Side-chain choices for an antibody against a bacterial antitoxin

The surface this antibody Fv covers on its target, a bacterial antitoxin, is built from helices and neighbouring loops. It mixes aromatic rings and threonines with acidic side chains, an arginine and a lysine.

Target sequence: MQVDAINIDPEILSGTPVFKGTRVAVKTLFDYIGTGESLKDFLQDFPSVQEKQALDVLQFAGRVVVSEKILLDENSAR

Starting antibody: VH: QVQLVQSGAEVKKPGASVKVSCKASGFSFRIAYMHWVRQAPGQGLEWMGYILPFEDEIKYNEKFKGKATMTSDTSASTAYMELSSLRSDDTAVYYCARQVQPGLAFDYWGQGTTVTVSS VL: DIVMTQSPSTLSASVGDRVTITCKASQSISDDLAWYQQKPGKAPKLLISDADSLESGVPSRFSGSGSGTEFTLTISSLQPDDFATYFCQQYYSSSATFGQGTKLEIK

The two are predicted to dock like this:
Amino acid sequence: MQVDAINIDPEILSGTPVFKGTRVAVKTLFDYIGTGESLKDFLQDFPSVQEKQALDVLQFAGRVVVSEKILLDENSAR
Amino acid sequence: QVQLVQSGAEVKKPGASVKVSCKASGFSFRIAYMHWVRQAPGQGLEWMGYILPFEDEIKYNEKFKGKATMTSDTSASTAYMELSSLRSDDTAVYYCARQVQPGLAFDYWGQGTTVTVSS
Amino acid sequence: DIVMTQSPSTLSASVGDRVTITCKASQSISDDLAWYQQKPGKAPKLLISDADSLESGVPSRFSGSGSGTEFTLTISSLQPDDFATYFCQQYYSSSATFGQGTKLEIK
């Protein structure tokens, strides 16, 4: 899986995954989208994040979520 | 353009209460951390707490528990802070400030609301 | 609570001087430190975030440095507009705290 848009550094937000070149947590994008805010609103509030970075992360997450392997593993752990 | 516009100055007597408002525009209000900071005359800045509207998550500085009550109205993009049982040492300028994410700075501030408590 | 200690409390300087204001944290705050400028009757204005990141529209004569527990704000050549009170603030903790302030006065 190629996610060049993400950086993990212990010195940045205690190792929280961030968008590369920023201190903006990847989780923050999903907090926006998951509460009904738009990608446009996210990018407006976090101008250090490039649209391509956000789209790359969303596309990666979409591939992970629809992966049969991930869905089967989640069901097994129940 | 991000703006935080606070309600006007208040003059109150001891024992009264006051509710200060902070109207936000230009950003996603309900998922931003809205902080309140006070500044007594000639003094420094003192953090009072924050509210995160969409979860109604509130954290108070222990010093202000029981004195301050923070609320929000997401439909009006407005944060509120009510001060109860006012005393003369509650005389201060009260600021609201935005933090878009934990671990980021307070980048926009309201103009401040002066609360004067006198007999 | 993370205590932020600024020095000096008051600084007298002339236009054109180079000044440095220091802020110490009672524990490591990584680089989660901001510098604010405040003029009388006005709200604080964010100058520097993340210890050394200059905010948009802030003149390049302002700079910040430091990490962990010691931080500095430097103004390389004072201008008349720079006489104000300066505050440091940590946002490493969800319970933010401010330094007591440094008043920069005209000598």

Residues are numbered sequentially along each chain. All structures and binding effects described here come from computer prediction, not from laboratory measurement. Each round makes one replacement in the reference, the best design so far, which is initially the starting antibody.

Heavy-chain Phe54, in CDR-H2, rests against target Thr35. What does leucine in place of Phe54 do? The modelled interaction gets weaker. The variant has no reliable pose, but a flat ring may cover the threonine better than a smaller, branched side chain does.

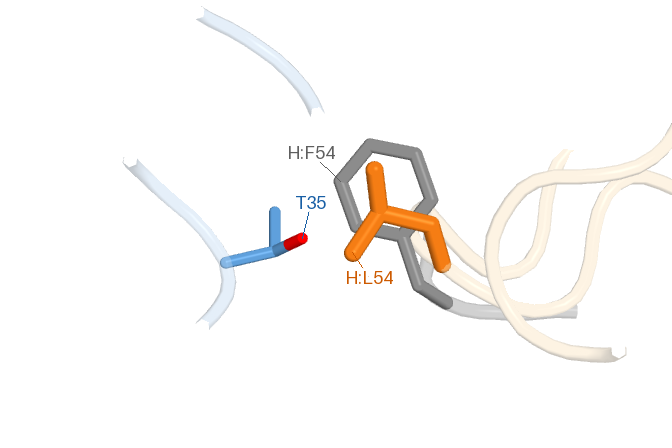
Leucine (orange) in place of heavy-chain Phe54 (gray) is overlaid on the reference pose beside target Thr35 (blue). Each close-up shows one of several predicted models, with close polar atoms joined by dashes; only those that persist from model to model count as bonds in the text.

Heavy-chain Gln101, in CDR-H3, hydrogen-bonds to target Thr28 and the backbone of target Arg23 and Ala25, while lying against target Val24, Ala25 and Phe46. How does tyrosine in place of Gln101 fare? The predicted effect is strongly negative, and the binding position becomes uncertain. A bulky phenol probably cannot reproduce the bonds of a slim amide that is both donor and acceptor.

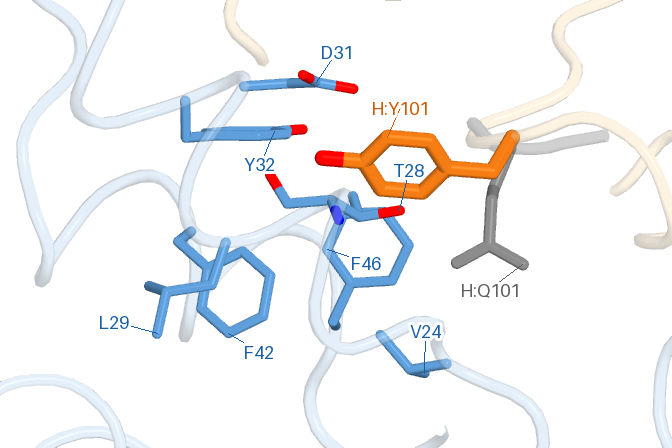
Tyrosine in place of heavy-chain Gln101 is overlaid on the reference pose near target Val24, Thr28, Tyr32 and Phe46.

Heavy-chain Leu104, in CDR-H3, only grazes target Arg23 and Phe46. What follows from histidine in place of Leu104? A weaker modelled interaction results, with no dependable view of the new contacts. The position may prefer a nonpolar side chain.

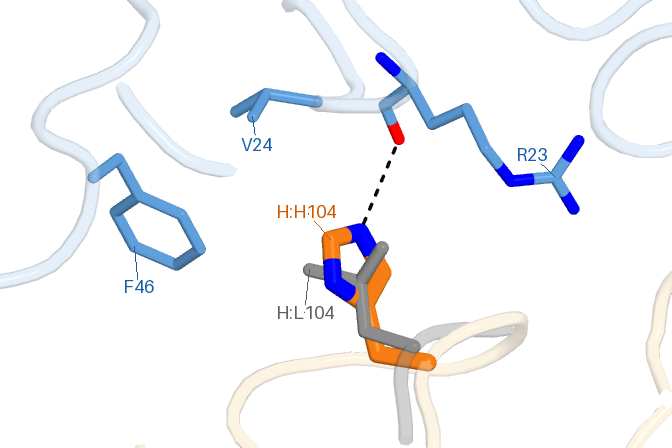
Histidine in place of heavy-chain Leu104 appears with target Arg23, Val24 and Phe46.

Heavy-chain Ser28, in CDR-H1, touches target Tyr32 and Glu37, hydrogen-bonds to that glutamate, and has a backbone hydrogen bond with target Asp45. What about valine in place of Ser28? The predicted effect is about neutral, so the reference stays. Valine loses the bond to Glu37 but keeps the other contacts and reaches target Asp41. Nearby, heavy-chain Arg30 gains contacts with target Thr35 and Glu37, while heavy-chain Ile31 leaves that threonine. Gains and losses plausibly cancel.

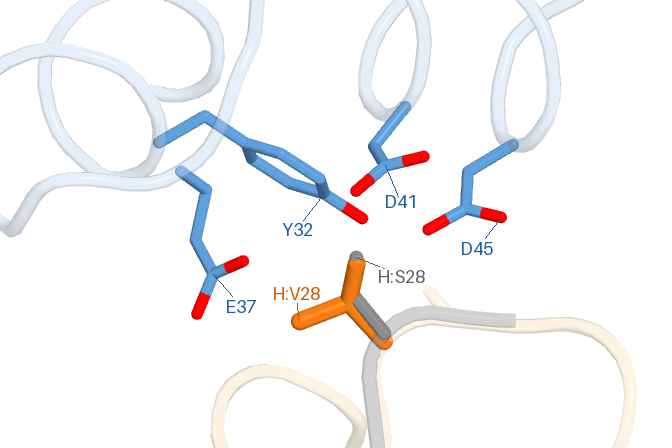
Valine in place of heavy-chain Ser28 appears with target Tyr32, Glu37, Asp41 and Asp45.

At the same spot beside target Tyr32, Glu37 and Asp45, how does tryptophan in place of heavy-chain Ser28 compare? The modelled interaction weakens, and no trustworthy pose emerges. Since valine is tolerated, bulk is a likelier cause than loss of the hydroxyl.

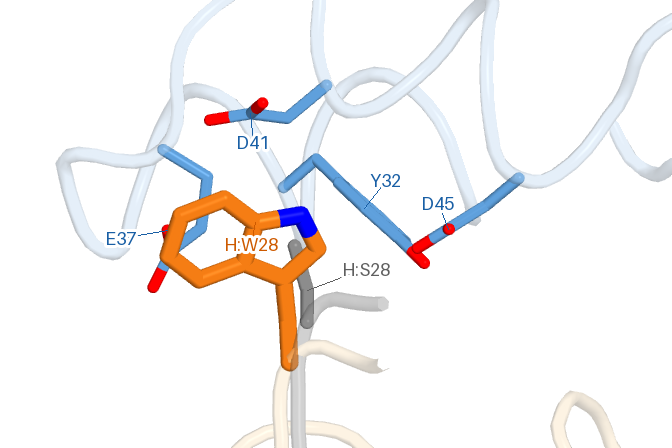
Tryptophan in place of heavy-chain Ser28 appears with target Tyr32, Glu37, Asp41 and Asp45.

What happens with glutamate in place of heavy-chain Leu104, which brushes target Arg23 and Phe46? The predicted effect is negative. Glutamate could in principle pair with the arginine, but no reliable structure supports this. Together with the histidine result, it suggests that polar groups suit this site less well than leucine.

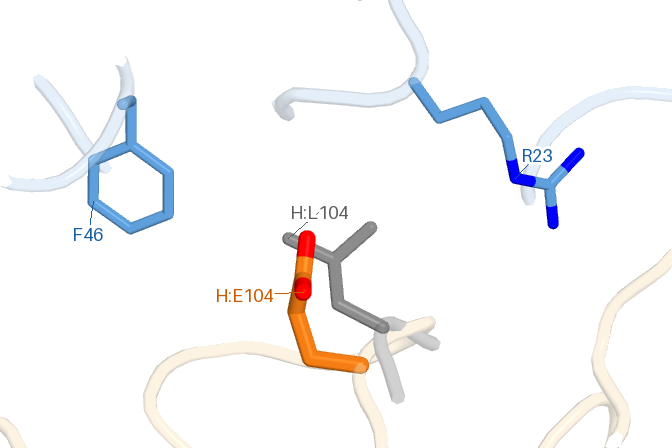
Glutamate in place of heavy-chain Leu104 appears with target Arg23 and Phe46.

Heavy-chain Arg30, in CDR-H1, forms a salt bridge with target Glu37 and lies along target Thr35, hydrogen-bonding to its backbone. What does isoleucine in place of Arg30 bring? The modelled interaction gets much weaker. The pose is unresolved, but isoleucine has neither a charge nor side-chain donors, which probably accounts for the loss.

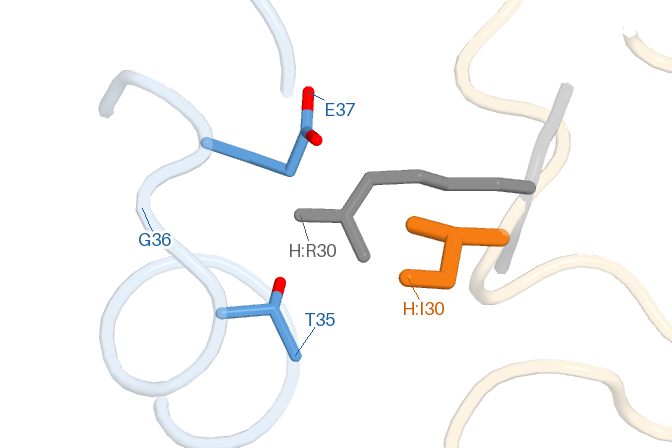
Isoleucine in place of heavy-chain Arg30 appears with target Thr35, Gly36 and Glu37.

Heavy-chain Gln101 hydrogen-bonds to target Arg23, Ala25 and Thr28. How does a round with isoleucine in place of Gln101 turn out? Its predicted effect is strongly negative, leaving no credible pose. With both an aromatic and an aliphatic replacement faring badly, the amide's hydrogen bonds look more important than hydrophobic contact.

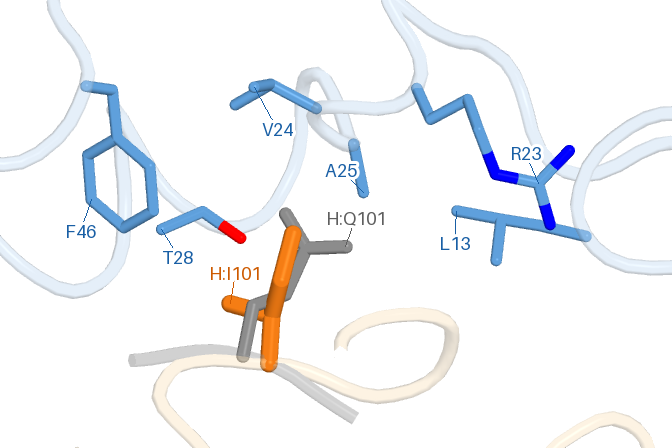
Isoleucine in place of heavy-chain Gln101 appears with target Arg23, Val24, Ala25, Thr28 and Phe46.

What comes of proline in place of heavy-chain Arg30, the partner of target Thr35 and Glu37? The modelled interaction is weaker, probably again because the salt bridge and hydrogen bond are gone. Without a settled pose, contacts cannot explain why proline costs less than isoleucine.

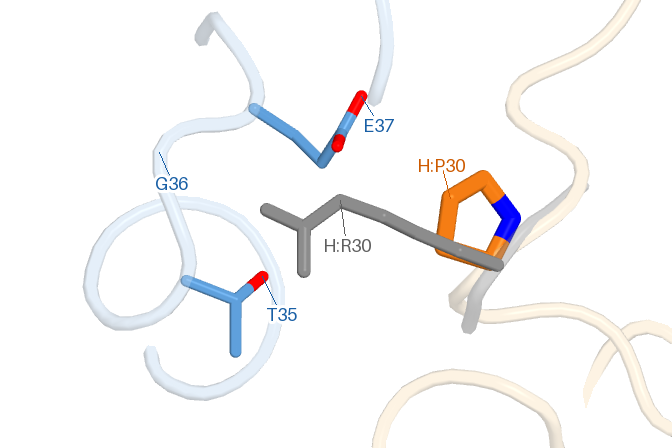
Proline in place of heavy-chain Arg30 is overlaid on the reference pose near target Thr35, Gly36 and Glu37.

Heavy-chain Ile31, in CDR-H1, sits against target Tyr32 and Thr35. What does glutamate in place of Ile31 change? The predicted effect is large and negative, and the antibody's placement is doubtful. The replacement likely sacrifices nonpolar packing while bringing a negative charge near target Glu37.

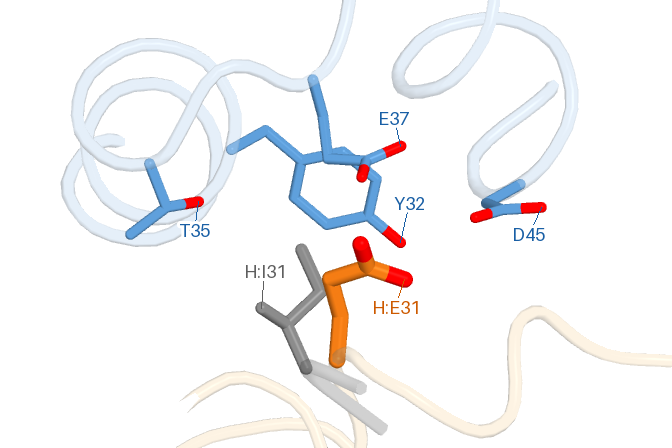
Glutamate in place of heavy-chain Ile31 appears with target Tyr32, Thr35, Glu37 and Asp45.

Heavy-chain Gly103, in CDR-H3, has only faint contact with target Leu13 and Arg23. How does phenylalanine in place of Gly103 perform? It weakens the modelled interaction and yields no firm pose. The ring may crowd the interface, or the loop may need glycine's backbone freedom.

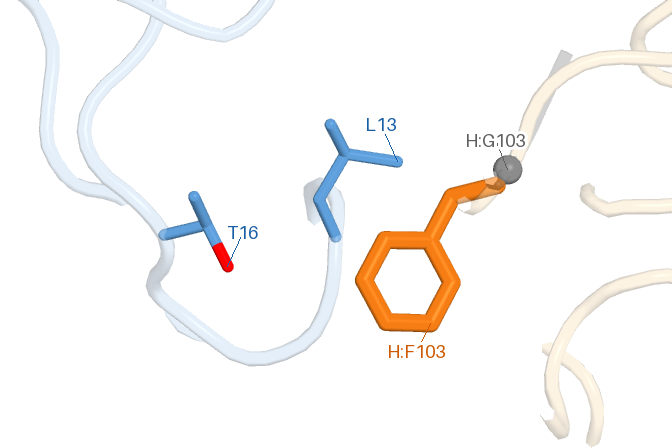
Phenylalanine in place of heavy-chain Gly103 appears with target Leu13 and Thr16.

Heavy-chain Arg98, at the base of CDR-H3, just reaches target Asp45. What is the result of asparagine in place of Arg98? The predicted effect is negative, with the new contacts uncertain. Arginine may attract the aspartate or support the loop's shape in ways a short, neutral side chain cannot.

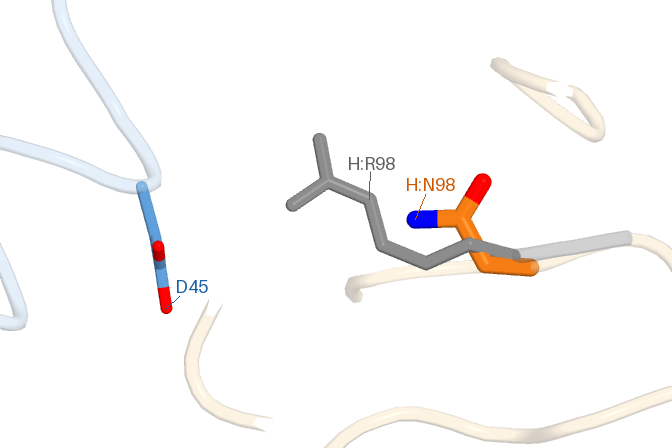
Asparagine in place of heavy-chain Arg98 appears with target Asp45.

Heavy-chain Phe27, in CDR-H1, also skims target Asp45. What does methionine in place of Phe27 do? The modelled interaction is essentially unchanged, and the replacement is not kept. Methionine's contact is just as marginal. Heavy-chain Arg98 gains a salt bridge with the aspartate, without evident net benefit.

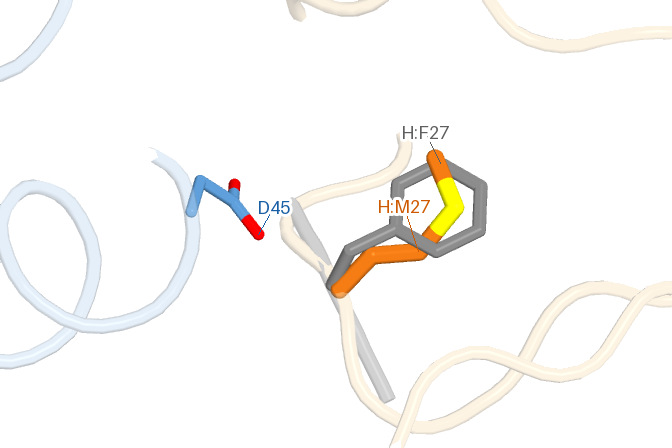
Methionine in place of heavy-chain Phe27 appears with target Asp45.

What happens with leucine in place of heavy-chain Ile31, the neighbour of target Tyr32 and Thr35? The modelled interaction gets stronger, and this variant becomes the reference. Leucine lies against target Tyr32 and Glu37. Heavy-chain Arg30 adds a hydrogen bond to target Thr35 and packing against Glu37, while heavy-chain Ser28 gives up its packing on that glutamate and gains a hydrogen bond to target Asp45. Moving the branch point while staying nonpolar may let the loop settle better.

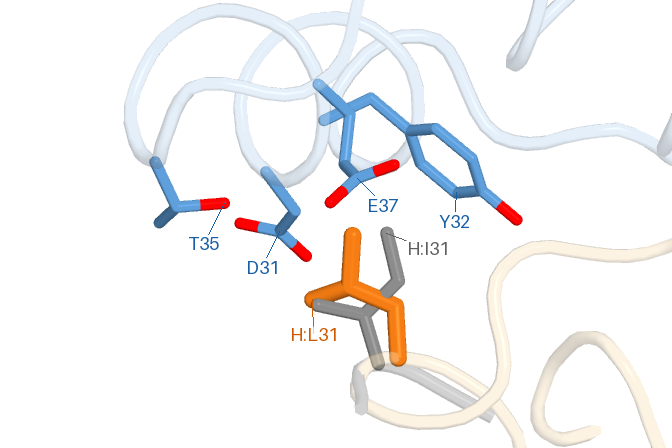
Leucine in place of heavy-chain Ile31 appears with target Asp31, Tyr32, Thr35 and Glu37.

Heavy-chain Val100, in CDR-H3, leans on target Phe46. How does leucine in place of Val100 fare? The predicted effect is positive, so the reference now carries both new leucines. The longer side chain touches target Asp45 as well as Phe46, probably filling the space more fully. Heavy-chain Gly103 gains a backbone hydrogen bond to target Arg23 and heavy-chain Ser28 again packs against target Glu37, although heavy-chain Gln101 loses its contact with target Phe46.

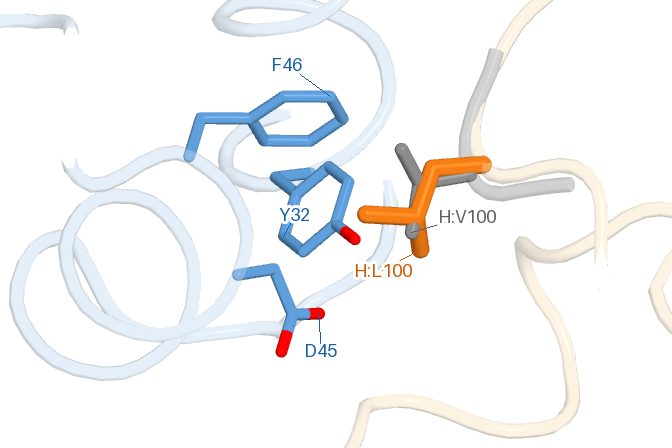
Leucine in place of heavy-chain Val100 appears with target Tyr32, Asp45 and Phe46.

Heavy-chain Leu100 now meets target Asp45 and Phe46. What follows from histidine in place of Leu100? The modelled interaction becomes far weaker, with no convincing pose, and leucine stays. A rigid, polar ring probably fits against the phenylalanine less well than either aliphatic side chain.

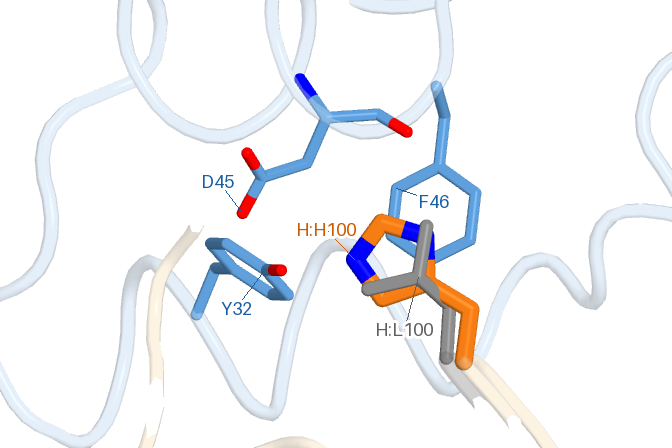
Histidine in place of heavy-chain Leu100 appears with target Tyr32, Asp45 and Phe46.

Heavy-chain Glu55, in CDR-H2, makes no lasting contact with the target. What does lysine in place of Glu55 bring? The predicted effect is positive, and the lysine joins the reference. It sits near target Lys27, a like charge, so its contacts do not explain the gain. A better overall charge match with the target's acidic residues is only a possibility.

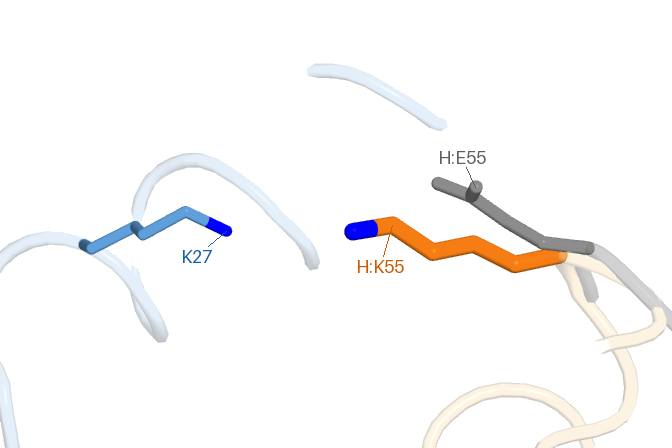
Lysine in place of heavy-chain Glu55 appears with target Lys27.

The best design of the series combines heavy-chain Leu31, Leu100 and Lys55, and its modelled interaction is far stronger than that of the starting antibody.

Final antibody: VH: QVQLVQSGAEVKKPGASVKVSCKASGFSFRLAYMHWVRQAPGQGLEWMGYILPFKDEIKYNEKFKGKATMTSDTSASTAYMELSSLRSDDTAVYYCARQLQPGLAFDYWGQGTTVTVSS VL: DIVMTQSPSTLSASVGDRVTITCKASQSISDDLAWYQQKPGKAPKLLISDADSLESGVPSRFSGSGSGTEFTLTISSLQPDDFATYFCQQYYSSSATFGQGTKLEIK

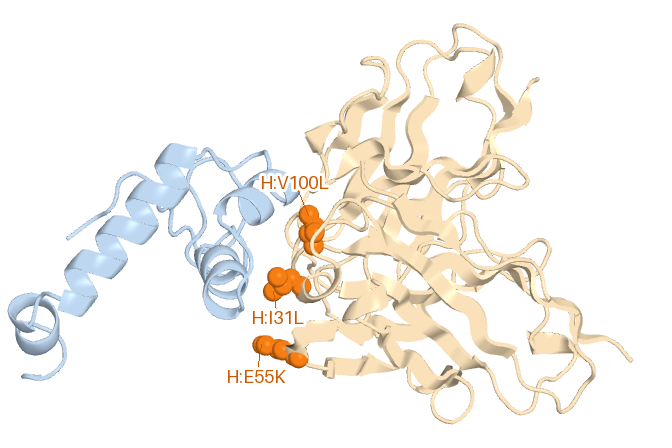
The whole final complex shows the target in pale blue and the antibody in pale orange, with side chains that differ from the start as orange spheres.

Against this target, the predictions favor polar anchors flanked by well-fitted nonpolar side chains. The anchors are heavy-chain Gln101, whose amide meets target Thr28 and the nearby backbone, and heavy-chain Arg30, which engages target Thr35 and Glu37. Light-chain Asp32 and Asp50 form salt bridges with target Arg23, though no round tests them.

For packing, the predictions favor leucine at heavy-chain positions 31 and 100, against target Tyr32 and Phe46 respectively, along with heavy-chain Phe54 and Leu104. They also prefer a small residue at heavy-chain position 28, glycine at 103, arginine at 98 and, for unclear reasons, lysine over glutamate at 55. In the heavy chain, they argue against removing either anchor, putting large rings at 28 or 103, and introducing polar or charged groups like those tried at 31, 100 and 104.